Student: The target is a protein with a HicB-like antitoxin domain, and the binder is an antibody Fv. Where do they meet?

Target: MIRTYQYYAIFNFAEDGINVTFPDLPGCITCGDSVDEALLMAKEALELFLDGEPVEDIPPPQWLMPELLNLKDKAYLIEASITYY

Starting design: VH: DVQLQESGPSLVKPSQTLSLTCSVTGDSIPSDAWSWIRKFPGNRLEYMGYVNYNGFAKYNPSLKSRISITRDTSKNQYYLDLNSVTTEDTATYYCANSDLSYWGQGTLVTVSA VL: DIVLTQSPATLSVTPGNSVSLSCRASQSIRRMLHWYQQKSHESPRLLIKAAKRRNSGIPSRFSGSGSGTDFTLSINSVETEDFGMYFCQQTKSPPLTFGGGTKLEIK

Tutor: The site spans a loop around Pro26, a strand around Ile29, a helical face bearing Glu44 and Ala45, and an acidic stretch leading to Pro59 and Pro60. All structures and binding outcomes here are computed, not measured. H: and L: mark the binder's heavy and light chains, each numbered sequentially; unprefixed residues are the target's. Each variant is built on the best design so far, the template.

Student: Does the H:S31D variant bind less well than the starting design?

Tutor: Yes, less well, by prediction. H:Ser31 in CDR-H1 only grazes Glu67. Aspartate might repel that glutamate, but the variant has no reliable pose to show it.

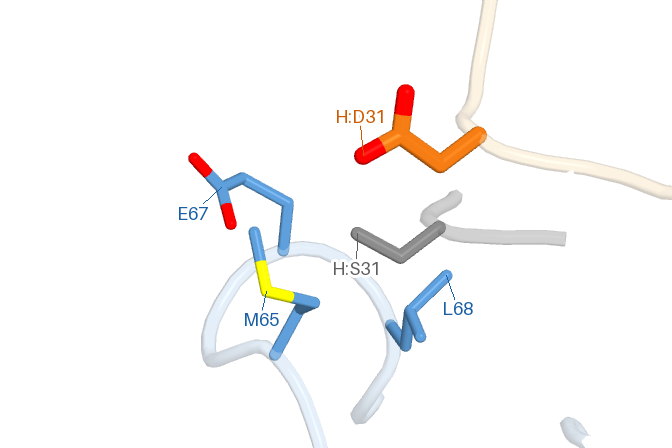
H:S31D near Glu67, with the old side chain gray, the new one orange and target residues blue. Only one of the repeated predictions is pictured each time, with dashes for its possible hydrogen bonds; the text goes by what most predictions agree on, which may be fewer bonds.

Student: Would ordering H:Y50V with H:N52L give me a better binder?

Tutor: No, a worse one is predicted. In CDR-H2, H:Tyr50 rests against Pro26, while H:Asn52 skims Asp24 and Pro59. Aromatic rings suit proline, so losing one may matter, though the new contacts are uncertain.

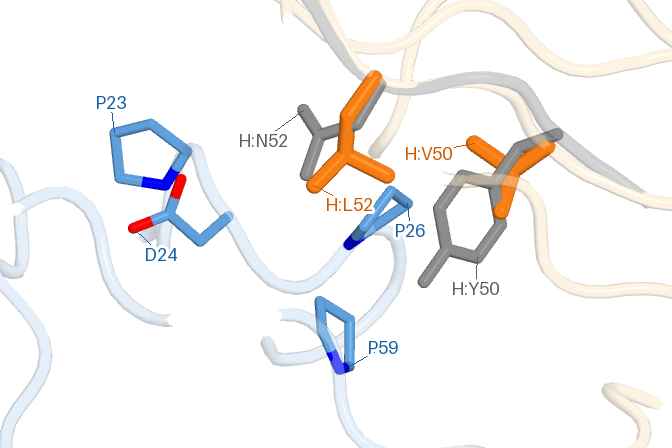
H:Y50V and H:N52L laid onto the template's pose, near Asp24, Pro26 and Pro59.

Student: Would H:S98G with L:M32L outcompete the template?

Tutor: Yes, plausibly, by a large predicted margin, and it becomes the template. H:Ser98 in CDR-H3 contacts Pro26 and bonds backbone to backbone with Gly27; glycine only brushes both. L:Met32 in CDR-L1 meets Thr30 and Ala45; leucine keeps Ala45. H:Asn52 gains Pro26 contact and a hydrogen bond to Pro23's backbone, while heavy-chain packing against Asp57, Gln62 and Leu69 goes. The binder may settle better, but neither replacement can take sole credit.

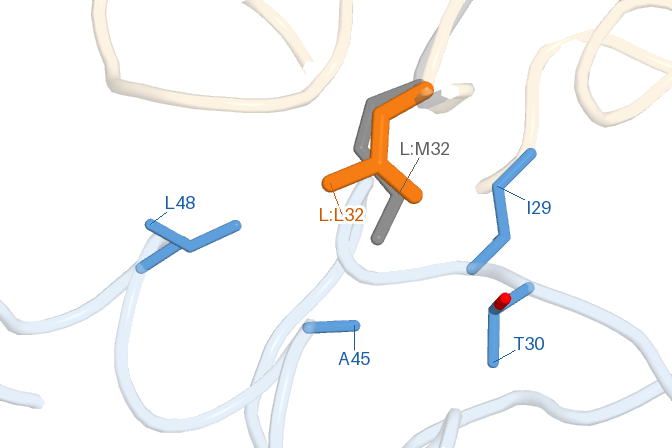
L:M32L near Thr30, Ala45 and Leu48.

Student: How should L:R30W with L:L96D rank against the template?

Tutor: Far below it in predicted binding, with no dependable pose. Tryptophan cannot keep L:Arg30's salt bridge to Glu44. L:Leu96 in CDR-L3 lightly touches Gly27 and Phe49, where a charge may be unwelcome.

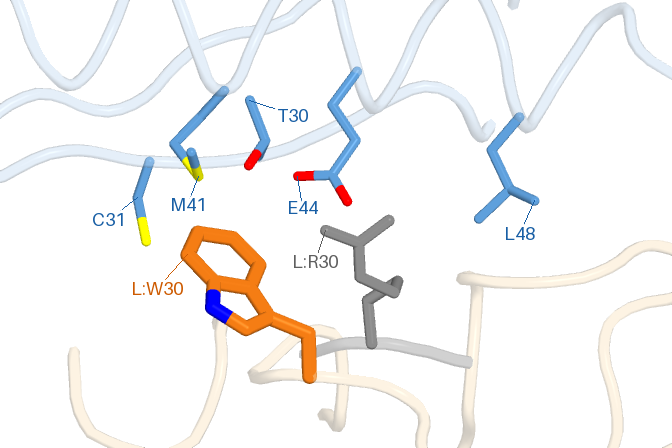
L:R30W near Met41, Glu44 and Leu48.

Student: Would you call H:Y50H a stronger or weaker binder?

Tutor: Much weaker, as modelled. Its placement is unresolved, but this replacement isolates H:Tyr50. The smaller, more polar histidine ring probably covers Pro26 poorly.

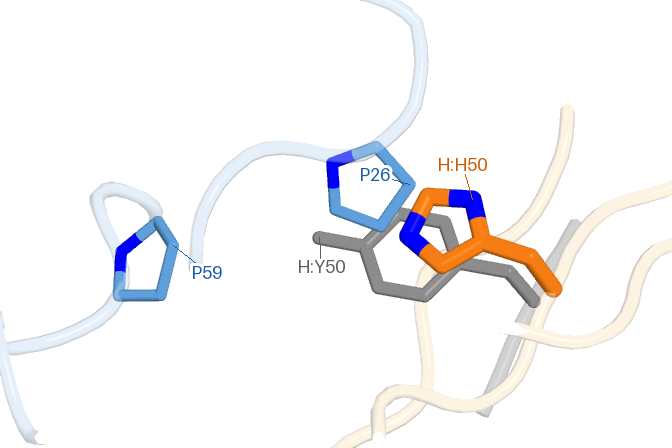
H:Y50H near Pro26 and Pro59.

Student: Does H:K58G bind less well than the template?

Tutor: Yes, far less well in the prediction, which finds no convincing pose. H:Lys58 forms a salt bridge with Glu53 and a hydrogen bond to Asp57's backbone. Glycine can supply neither, which likely explains the drop.

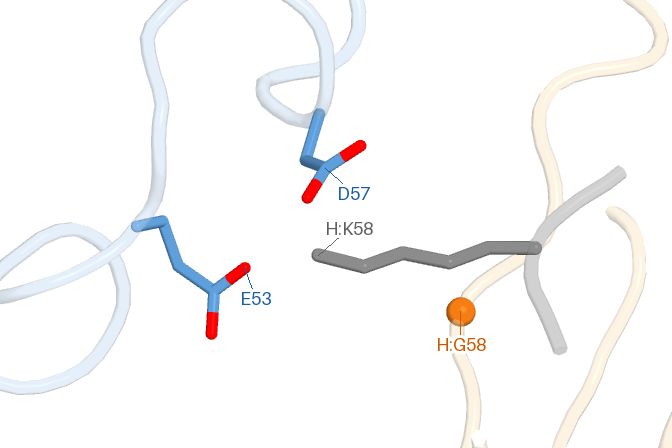
H:K58G near Glu53 and Asp57.

Student: Would ordering H:Y50F with L:L32M get me a better binder?

Tutor: No, expect a much worse one. The ring on Pro26 loses its hydroxyl, and the branched leucine on Ala45 reverts to flexible methionine. Either could be responsible, and no trustworthy structure emerges.

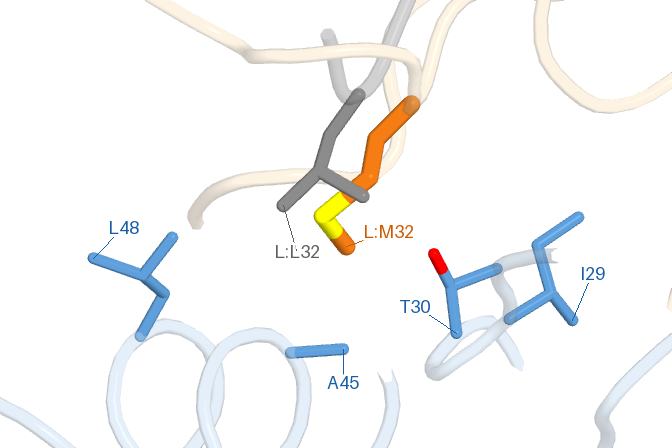
L:L32M near Thr30 and Ala45.

Student: Would a variant with H:Y53F, H:F56S and L:L32A outcompete the template?

Tutor: No, it is predicted to lose heavily. Its pose is uncertain, but phenylalanine lacks the hydroxyl for H:Tyr53's hydrogen bonds to Asp24 and Trp63's backbone. Serine removes the ring lying against Pro59 and Pro60, and alanine offers Ala45 less surface.

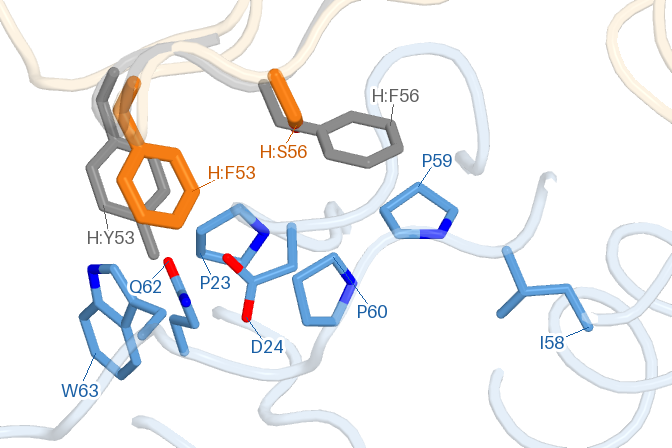
H:Y53F and H:F56S laid onto the template's pose, near Asp24, Pro59, Pro60 and Trp63.

Student: Where does H:Y50F with H:Y53F and L:R30N rank?

Tutor: Below the template in predicted binding. H:Phe50 keeps Pro26 and adds Pro59, while H:Phe53 lies against Asp24, Gln62 and Trp63 without the tyrosine's hydrogen bonds. L:Asn30 trades the Glu44 salt bridge for a hydrogen bond, and H:Asn52 loses its bond to Pro23. Extra packing apparently fails to repay the polar losses.

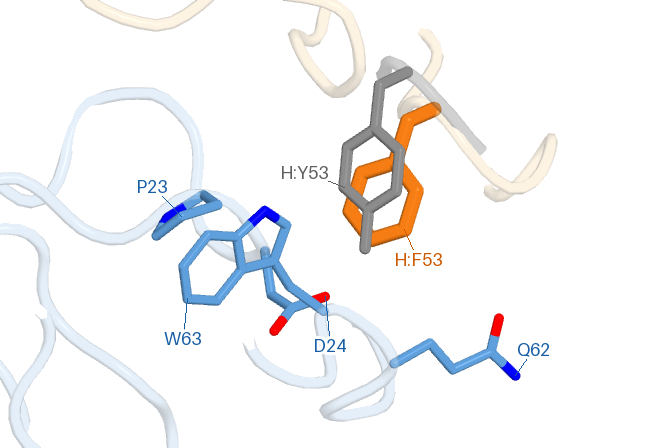
H:Y53F near Asp24, Gln62 and Trp63.

Student: If H:F56Y were made, would the binder be stronger or weaker?

Tutor: Stronger, by prediction, so this is the new template. Both rings sit against Pro59 and Pro60, and the contacts do not explain the gain.

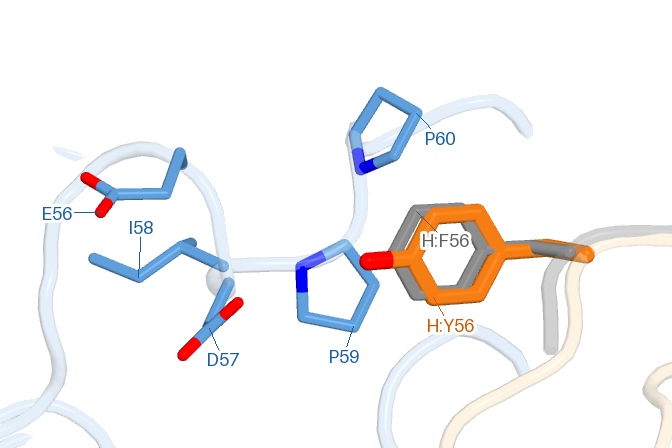
H:F56Y near Asp57, Pro59 and Pro60.

Student: Does the variant with L:R53Y, L:T91N and L:K92R bind less well?

Tutor: No, it is predicted to bind better, and all three carry forward. L:Arg53 in CDR-L2 bonds to Asp16's backbone, touches Cys31 and forms a salt bridge with Asp33; tyrosine instead lies along Cys31, Gly32 and Asp33, hydrogen bonding to the last. L:Thr91 leans on Gly27 and Ile29, whereas asparagine bonds to their backbones. L:Arg92 keeps lysine's contacts with Leu48 and Phe49. H:Asp99 also gains Ile29 contact and a bond to Gly27's backbone. A closer match to this loop and strand may help, though the contributions cannot be separated.

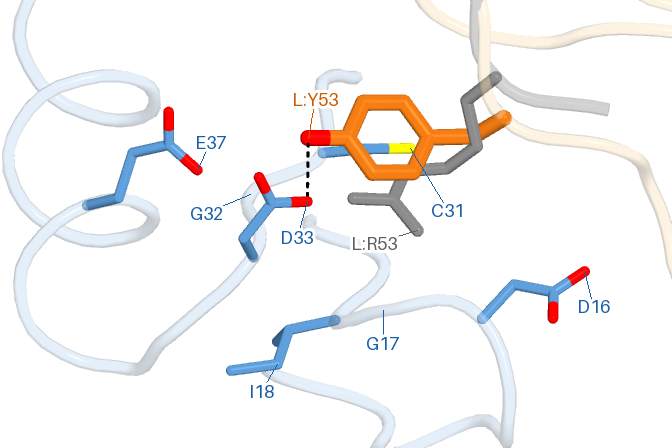
L:R53Y near Asp16, Cys31, Gly32 and Asp33.

Student: Would ordering L:L32T give me a better binder than I have now?

Tutor: No, a far worse one is expected. Threonine loses leucine's contact with Ala45 and scarcely reaches Leu48. Despite some new packing elsewhere, L:Arg31's salt bridge to Glu37 disappears, as do hydrogen bonds from H:Asp99 and L:Tyr53. A short, polar side chain seems ill suited to this nonpolar patch.

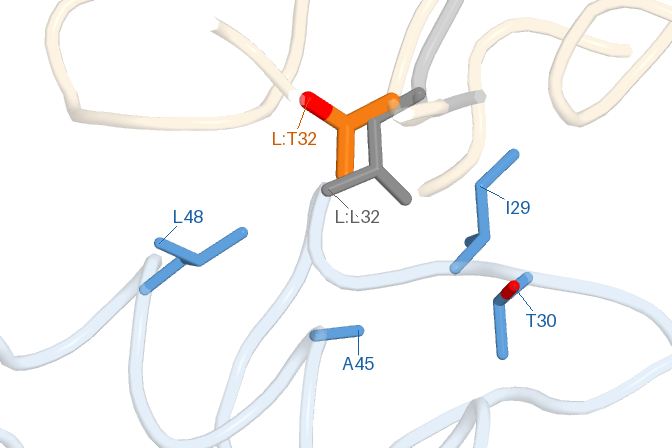
L:L32T near Ala45 and Leu48.

Student: Would H:Y50I with L:R31Y and L:L32P outcompete the template?

Tutor: No, the prediction has it losing badly, without a settled pose. It gives up the ring on Pro26, the charge paired with Glu37 and the leucine on Ala45. Proline might also distort CDR-L1.

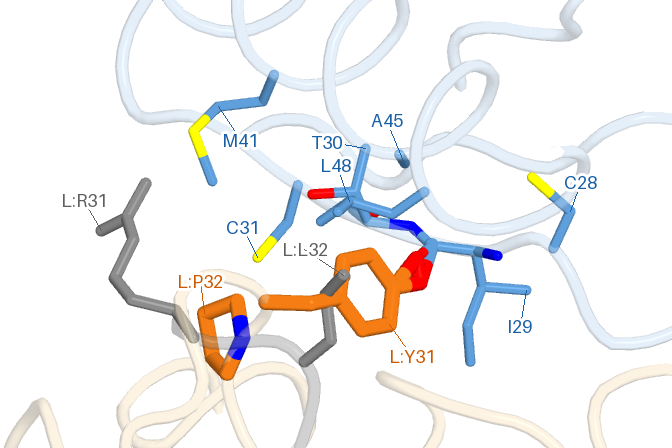
L:R31Y and L:L32P near Thr30, Met41 and Ala45.

Student: How should H:N52H with H:K58I be ranked?

Tutor: Far below the template, as computed. H:Asn52 holds Pro23's backbone and touches Pro26, but histidine's contacts cannot be read reliably here. Isoleucine cannot reproduce lysine's bonds to Glu53 and Asp57, a plausible cost given the glycine result.

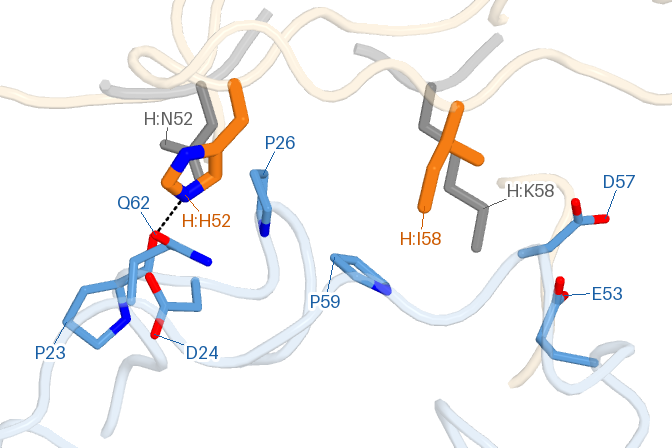
H:N52H and H:K58I near Pro23, Pro26, Glu53 and Asp57.

Student: Is H:N52H with L:L96K a stronger or weaker binder?

Tutor: Much weaker, by prediction. Histidine keeps asparagine's contacts and adds Asp24. Lysine bonds to Pro26's backbone, where leucine only skirted Gly27 and Phe49. Yet H:Tyr53 loses its bond to Asp24, H:Asp99 its bond to Gly27, and L:Arg54 its salt bridge to Asp16. Added bulk or charge may unsettle the wider interface.

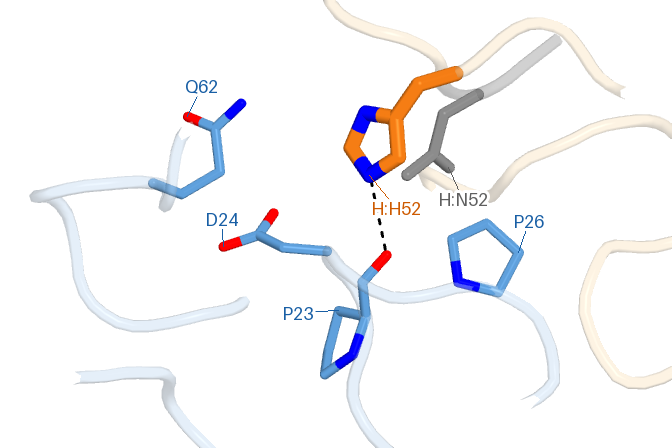
H:N52H near Pro23, Asp24 and Pro26.

Student: Does H:Y50G with L:L32G and L:Y53N bind less well?

Tutor: Yes, far less well as modelled, with no clear placement. The side chains covering Pro26, Ala45 and Cys31 through Asp33 all vanish or shrink, probably stripping away too much packing.

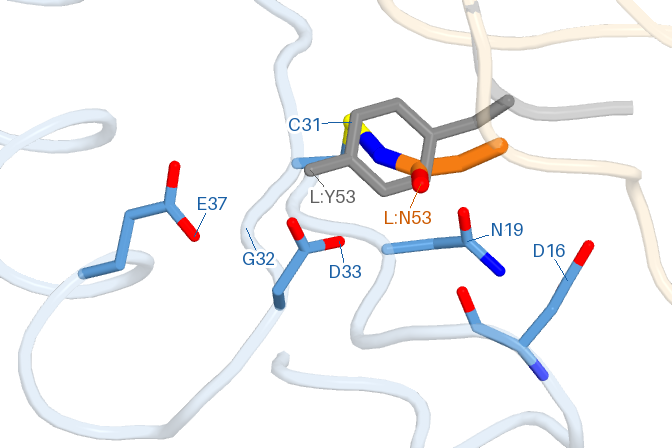
L:Y53N near Cys31, Gly32 and Asp33.

Student: Would ordering H:Y56R give me a better binder?

Tutor: No, a much worse one is predicted. In this template H:Tyr56 bonds to Asp57's backbone and covers Pro59 and Pro60. Arginine keeps the bond and Pro59 but loses Pro60. H:Lys58's bond to Asp57 goes too, along with those from H:Gly98 and H:Asp99 to Gly27. The prolines seem to prefer a ring, despite their acidic neighbours.

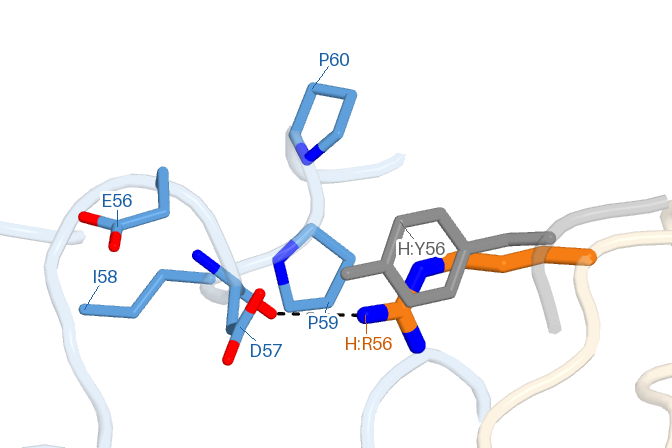
H:Y56R near Asp57, Pro59 and Pro60.

Student: Which design is best overall?

Tutor: The one carrying H:F56Y, H:S98G, L:M32L, L:R53Y, L:T91N and L:K92R. It has a confidently modelled interface and is predicted to bind far better than the start.

Its sequence: VH: DVQLQESGPSLVKPSQTLSLTCSVTGDSIPSDAWSWIRKFPGNRLEYMGYVNYNGYAKYNPSLKSRISITRDTSKNQYYLDLNSVTTEDTATYYCANGDLSYWGQGTLVTVSA VL: DIVLTQSPATLSVTPGNSVSLSCRASQSIRRLLHWYQQKSHESPRLLIKAAKYRNSGIPSRFSGSGSGTDFTLSINSVETEDFGMYFCQQNRSPPLTFGGGTKLEIK

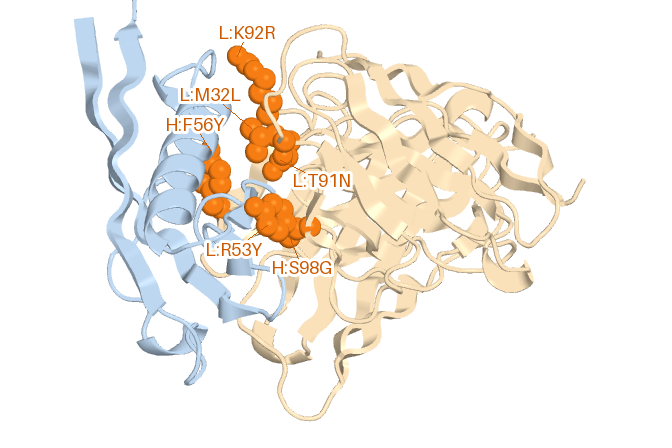
The final complex, with the target pale blue, the binder pale orange and side chains that differ from the start as orange spheres.

Student: What does this target want from a binder?

Tutor: The predictions favor tyrosines against its prolines, H:Tyr50 on Pro26 and H:Tyr56 on Pro59 and Pro60, plus positive H:Lys58 at Glu53 and nonpolar L:Leu32 on Ala45. Single replacements support each of these.

Less certainly, because the evidence comes from combinations, they favor tiny H:Gly98 beside Gly27, hydrogen bonding from H:Asn52, H:Tyr53 and L:Asn91, aromatic L:Tyr53 along the strand, and L:Arg30 and L:Arg31 facing the helix's glutamates. They argue against shrinking the rings, shortening L:Leu32, removing H:Lys58's charge and, tentatively, putting a charge in place of L:Leu96.